Student: The target is a ribonuclease P protein component from Fastidiosibacteraceae: MLRNTLAKENILRGNEISAAFDHIFHKIYTPHFSFLIAEKSDEIPAVGVIIAKKKVKSAVKRNLCRRLIKESFRRHKHLFVGKAVVAIATKSAKSAQKGELWQSLEQFISASEVL
The starting antibody Fv, numbered sequentially along each chain, is: VH: QVQLQQSGPDVVRPGVSVKISCKGSGYSSDDYLLHWVKQSHAKSLEWIGVILYILDLAKYNQKFKGKAAITVDKSSSTAYLELARLTSEDSAIYYCASEILENGDYYWGQGTSVTVSS VL: DIVLTQSPATLSVTPGDSVSLSCRASQTVYNSVHWYQQKSHESPRLLIKYATRLFSGIPSRFSGSGSGTDFTLSINSVETEDFGMYFCQQAASLQGTFGAGTKLELK
How does it sit?

Tutor: Heavy-chain CDR-H2 leucines cover target Phe21 and Ile50. Heavy-chain Asp30 pairs with target Lys54 and Lys55, and heavy-chain Glu99 with target Lys27. The light chain lies along the target strand around His26. All structures and binding changes here are computed, not measured.

Student: What does heavy-chain A58T do?

Tutor: It gives a better predicted binder and enters the parent sequence. Alanine had no steady contact, and threonine only grazes target Phe21 and Asp22. The benefit may be indirect: heavy-chain Lys59 gains a hydrogen bond to the target's Asp22 backbone, and heavy-chain Leu33 reaches Phe21.

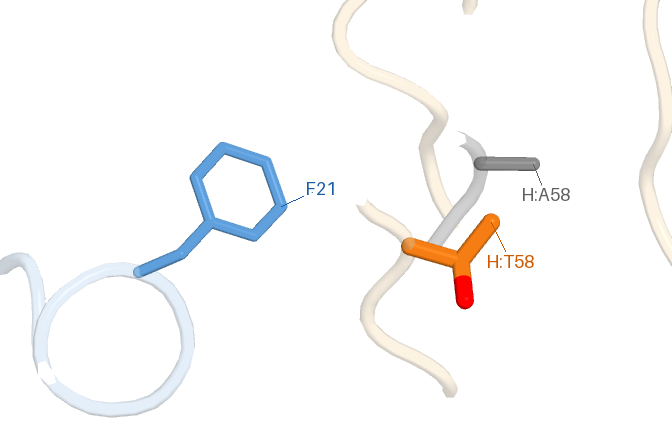
Heavy-chain A58T near target Phe21, with the old side chain gray, the new one orange and the target blue. Dashes in these pictures mark polar contacts in a single prediction; only those that persist from model to model count as bonds in the text.

Student: And heavy-chain L57M/G104D with light-chain A91E/A92Q?

Tutor: That candidate comes out far behind in the prediction. Heavy-chain Met57 additionally reaches target Ile17, and light-chain Glu91 forms a salt bridge with target Lys27. However, light-chain Tyr30 loses target His26 and Val114, so the new contacts may come at the expense of existing fit.

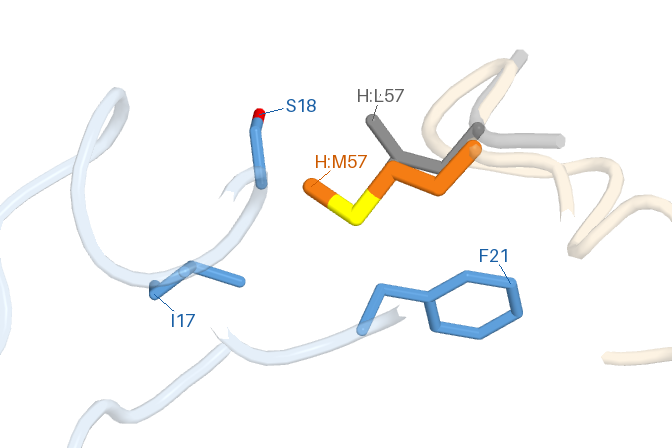
Heavy-chain L57M with target Ile17, Ser18 and Phe21.

Student: What about heavy-chain L55S?

Tutor: The modelled interaction gets weaker. Leucine rested against target Ile50, while serine holds no steady contact. It is probably too short and polar to cover that hydrophobic patch.

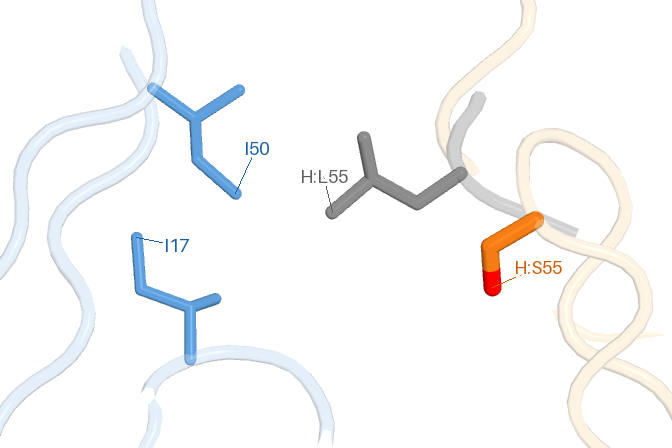
Heavy-chain L55S with target Ile17 and Ile50.

Student: How does heavy-chain S28T/D31N/E102Y/G104R fare?

Tutor: It is a much poorer predicted binder. Heavy-chain Asn31 trades a salt bridge with target Lys55 for hydrogen bonds, and heavy-chain Tyr102 only brushes target Thr90, where glutamate sat snugly. Removing acids and adding arginine may suit this lysine-rich surface badly, though no replacement is isolated.

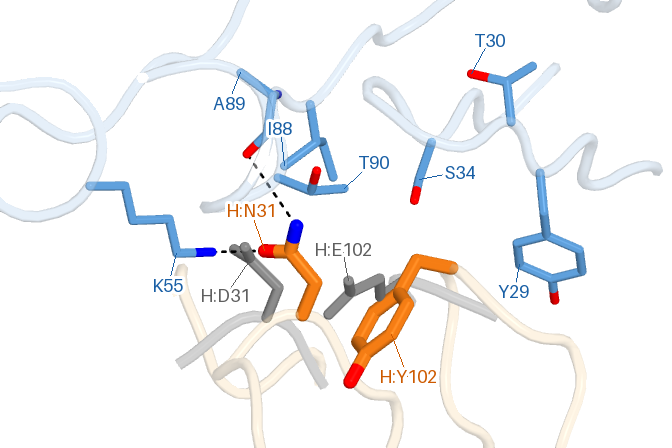
Heavy-chain D31N/E102Y with target residues including Lys55, Ala89 and Thr90.

Student: And light-chain N31R?

Tutor: It is predicted to be tolerated, without gain, so the parent sequence stays. Neither side chain contacts the target steadily.

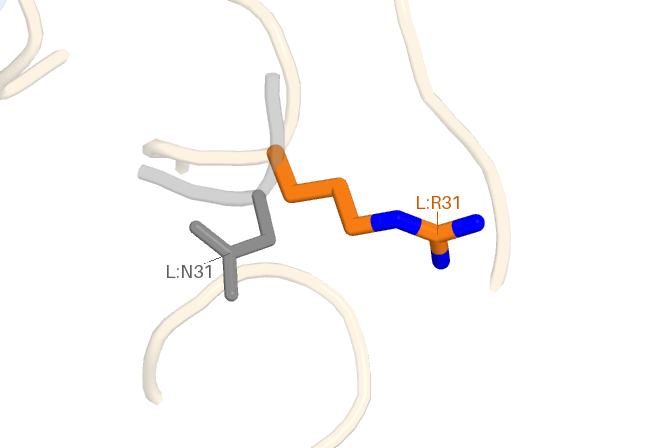
Light-chain N31R, with no target residue near enough to draw.

Student: What of heavy-chain L55I/L101M/G104N with light-chain Y30D?

Tutor: The modelled interface deteriorates. Heavy-chain Ile55 keeps target Ile50, Met101 adds target Ile88, and Asn104 settles against target Tyr29. But light-chain Asp30 gives up nearly all of tyrosine's contact with target His26, Val114 and Leu115, which may outweigh those additions.

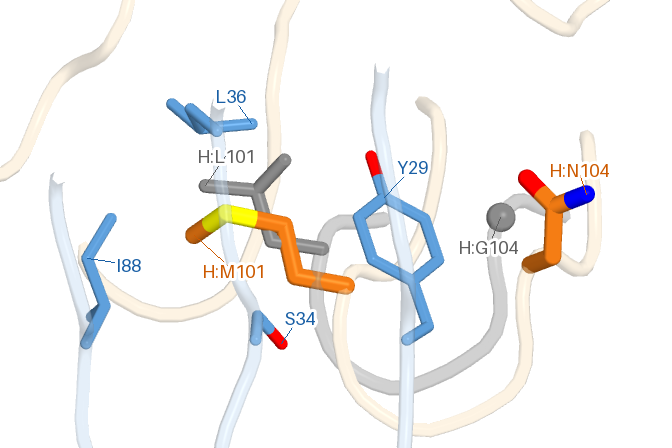
Heavy-chain L101M/G104N with target Tyr29, Ser34, Leu36 and Ile88.

Student: And heavy-chain L55Y/T58V with light-chain Y30N/Y50L?

Tutor: The prediction comes out level, and nothing is carried forward. Heavy-chain Tyr55 keeps target Ile50 and adds Ile17 and Ser18. Light-chain Asn30 loses target Val114 and Leu115 but hydrogen-bonds to His26, while light-chain Leu50 still meets target Tyr29. Gains and losses may cancel.

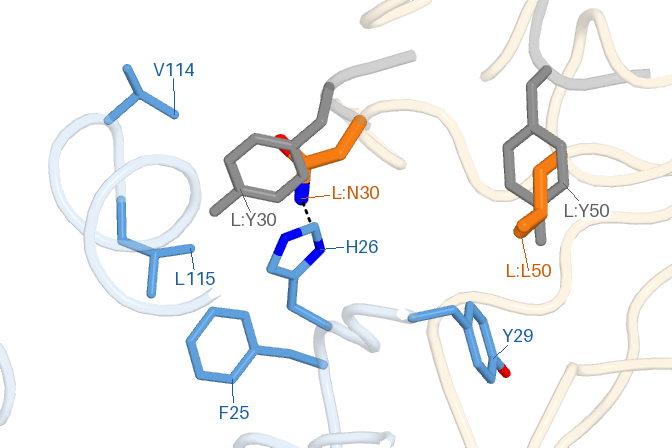
Light-chain Y30N/Y50L with target residues including His26, Tyr29 and Val114.

Student: What does light-chain A92V do?

Tutor: The modelled interface improves, and valine joins the parent sequence. Alanine offered a backbone hydrogen bond to target His26. Valine lays its side chain against His26 and bonds to the target's Lys27 backbone instead, while light-chain Ser93 gains target Phe25. A compact branched residue seems to seat the loop better along this strand.

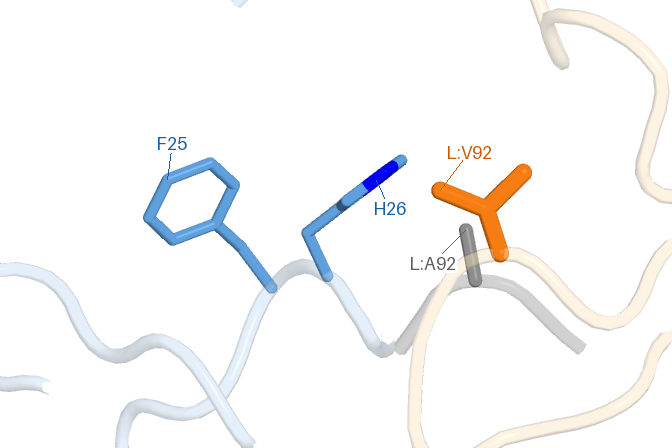
Light-chain A92V with target Phe25 and His26.

Student: And next door, light-chain S93G?

Tutor: The modelled interaction is essentially unchanged, so serine stays. Glycine loses target Phe25 but keeps the backbone hydrogen bond to target Lys27, suggesting that the side chain contributes little.

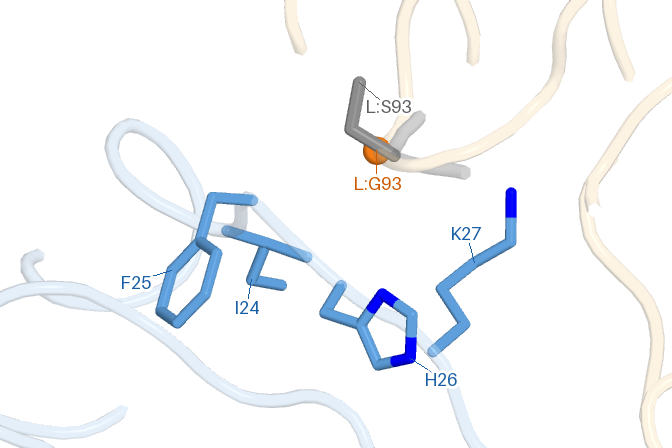
Light-chain S93G with target Ile24 through Lys27.

Student: What about heavy-chain S28L/L33A/L52R/T58S?

Tutor: It is predicted to be severely damaging. The candidate cannot be placed reliably, so its contacts are unknown. Heavy-chain Leu52 lay against target Phe21, and a charged arginine there is one plausible, unproven cause.

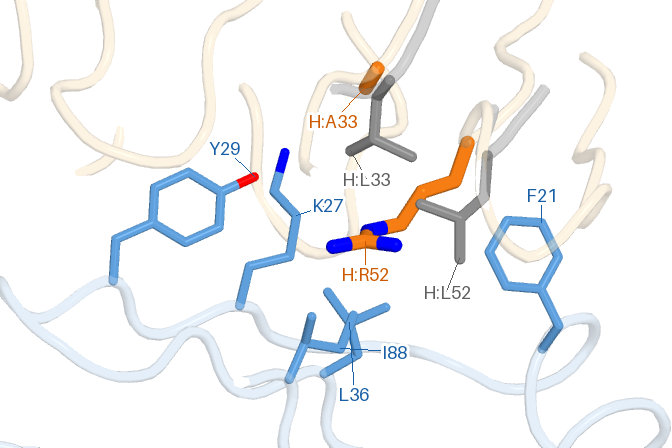
Heavy-chain L52R/L33A laid onto the parent's pose, with target residues including Phe21 and Tyr29.

Student: And heavy-chain L52Y/L57F/K59L with light-chain Y50F?

Tutor: This is a poorer predicted binder. Both new heavy-chain rings meet target Phe21, but heavy-chain Phe57 loses target Ser18, and heavy-chain Leu59 abandons lysine's contacts with Phe21 and the target's Asp22 backbone. Closer contact between light-chain Phe50 and target Tyr29 apparently does not compensate.

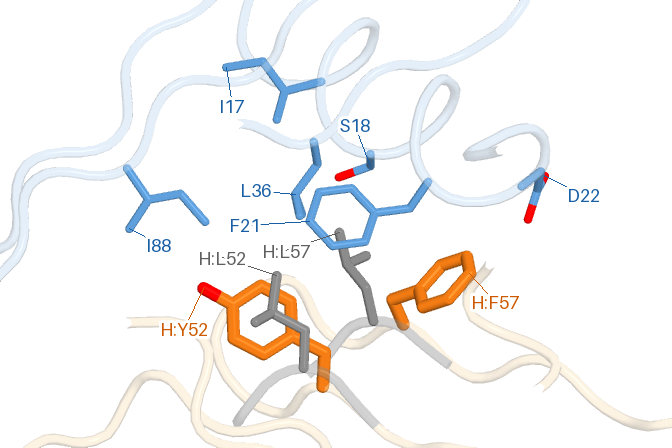
Heavy-chain L57F/L52Y with target residues including Ser18, Phe21 and Asp22.

Student: How does heavy-chain S28D do?

Tutor: It ties with the parent sequence in the prediction and is not kept. Both residues hydrogen-bond to target Lys91 through their backbone, and the added charge finds no salt bridge.

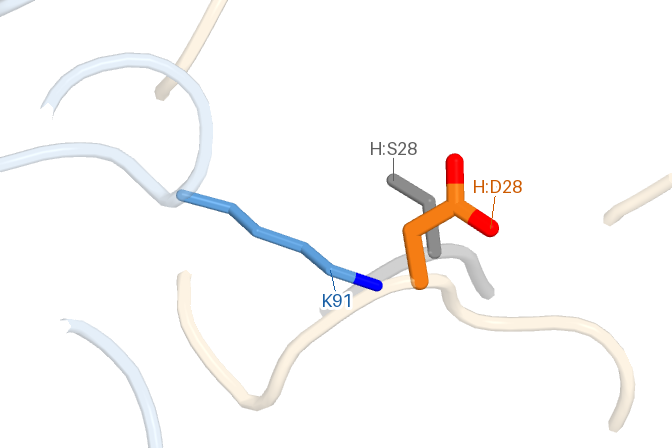
Heavy-chain S28D with target Lys91.

Student: And light-chain A91Q?

Tutor: The modelled interaction weakens. The backbone hydrogen bond to target Lys27 survives, but heavy-chain Ser29, Ile54 and Glu99 lose close contact with target Lys91, Ile88 and Tyr29, respectively. A longer side chain may disturb the overall seating, which would also fit the earlier glutamate candidate.

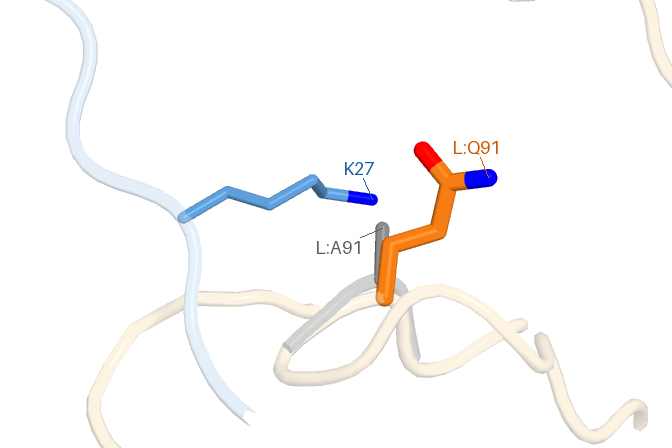
Light-chain A91Q with target Lys27.

Student: What about heavy-chain D31T/L33E with light-chain Y30E/Y50D?

Tutor: The modelled interface deteriorates sharply, and the pose moves. Heavy-chain Glu33 gains a salt bridge with target Lys27, but heavy-chain Thr31 loses the one with target Lys55. Light-chain Glu30 leaves tyrosine's contacts and approaches target Glu39, where like charges may repel.

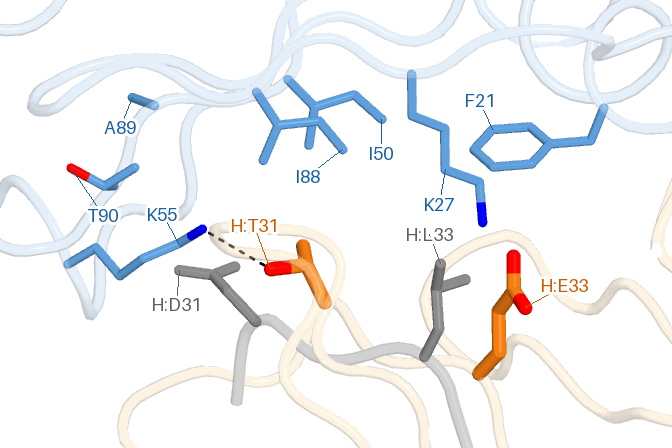
Heavy-chain D31T/L33E with target residues including Lys27, Lys55 and Ile88.

Student: And heavy-chain D30E/I100Q with light-chain Y50D/L94Y?

Tutor: It falls far behind in the prediction. Heavy-chain Glu30 preserves the salt bridge with target Lys54. Light-chain Tyr94 keeps target Ile24 but loses Phe21, and light-chain Asp50 loses a faint contact with target Tyr29. Poorer hydrophobic coverage may contribute, though these changes hardly explain so large a drop.

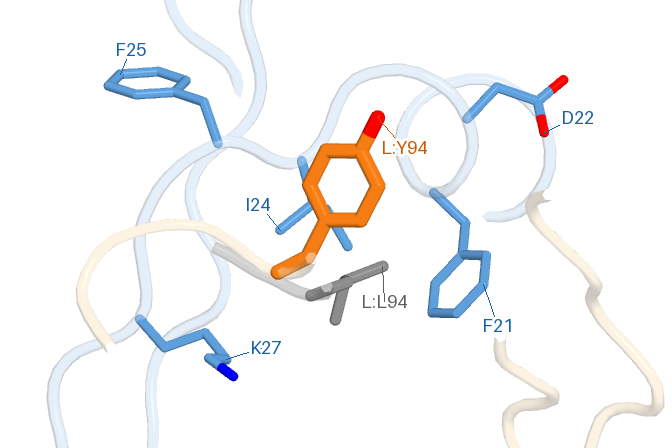
Light-chain L94Y with target residues including Phe21 and Ile24.

Student: What of heavy-chain S29A/D31P/L57F with light-chain L94F?

Tutor: The modelled interaction gets much weaker. Light-chain Phe94 adds target Lys27 and Leu36, but heavy-chain Pro31 forfeits the salt bridge with target Lys55. The antibody shifts, and heavy-chain Leu55 leaves target Ile50. Bulkier rings around target Phe21 could be partly responsible.

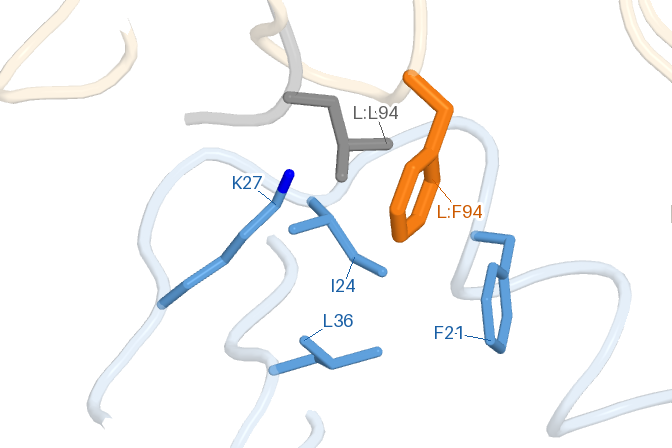
Light-chain L94F with target Phe21, Ile24, Lys27 and Leu36.

Student: And heavy-chain Y53P/I54L/I100E/D105S?

Tutor: This combination is predicted to be advantageous and is carried forward. Heavy-chain Leu54 spans target Ile50 and Ile88, where isoleucine met only Ile88. The other replacements make little or no contact, though proline might reshape the loop. Heavy-chain Asp30 and Glu102 gain hydrogen bonds to target Lys55 and Ser92, respectively. No single replacement can take the credit.

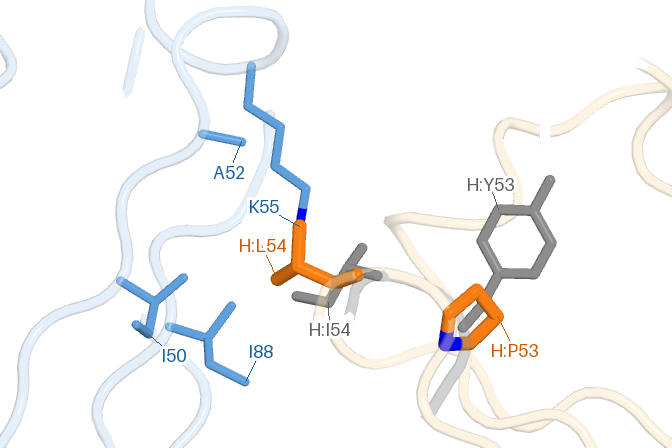
Heavy-chain I54L/Y53P with target Ile50, Ala52, Lys55 and Ile88.

Student: Which design is best overall?

Tutor: That last candidate is a far better predicted binder than the start, with a confidently modelled interface. It carries heavy-chain Y53P/I54L/A58T/I100E/D105S and light-chain A92V: VH: QVQLQQSGPDVVRPGVSVKISCKGSGYSSDDYLLHWVKQSHAKSLEWIGVILPLLDLTKYNQKFKGKAAITVDKSSSTAYLELARLTSEDSAIYYCASEELENGSYYWGQGTSVTVSS VL: DIVLTQSPATLSVTPGDSVSLSCRASQTVYNSVHWYQQKSHESPRLLIKYATRLFSGIPSRFSGSGSGTDFTLSINSVETEDFGMYFCQQAVSLQGTFGAGTKLELK

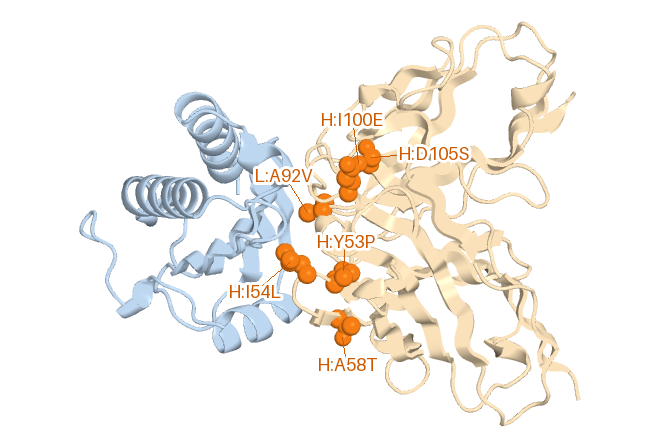
The final complex, with the target pale blue, the binder pale orange and side chains differing from the start as orange spheres.

Student: So what does this target want from a binder?

Tutor: The predictions favor hydrophobic coverage of target Phe21, Ile50 and Ile88, supplied by leucines at heavy-chain 52, 54, 55 and 57 and light-chain 94, with heavy-chain Thr58 and Lys59 alongside. Heavy-chain Asp30, Asp31 and Glu99 provide acids for target Lys54, Lys55 and Lys27, while heavy-chain Leu101 rests on target Tyr29. Along the target's His26 strand, the predictions favor backbone hydrogen bonds, with a small alanine at light-chain 91, valine at 92 and tyrosine at 30.

They argue against serine at heavy-chain 55 and long side chains at light-chain 91. Less certainly, since these came in combinations, they disfavor losing heavy-chain Asp31, acids at light-chain 30 or 50, and extra bulk or charge against target Phe21.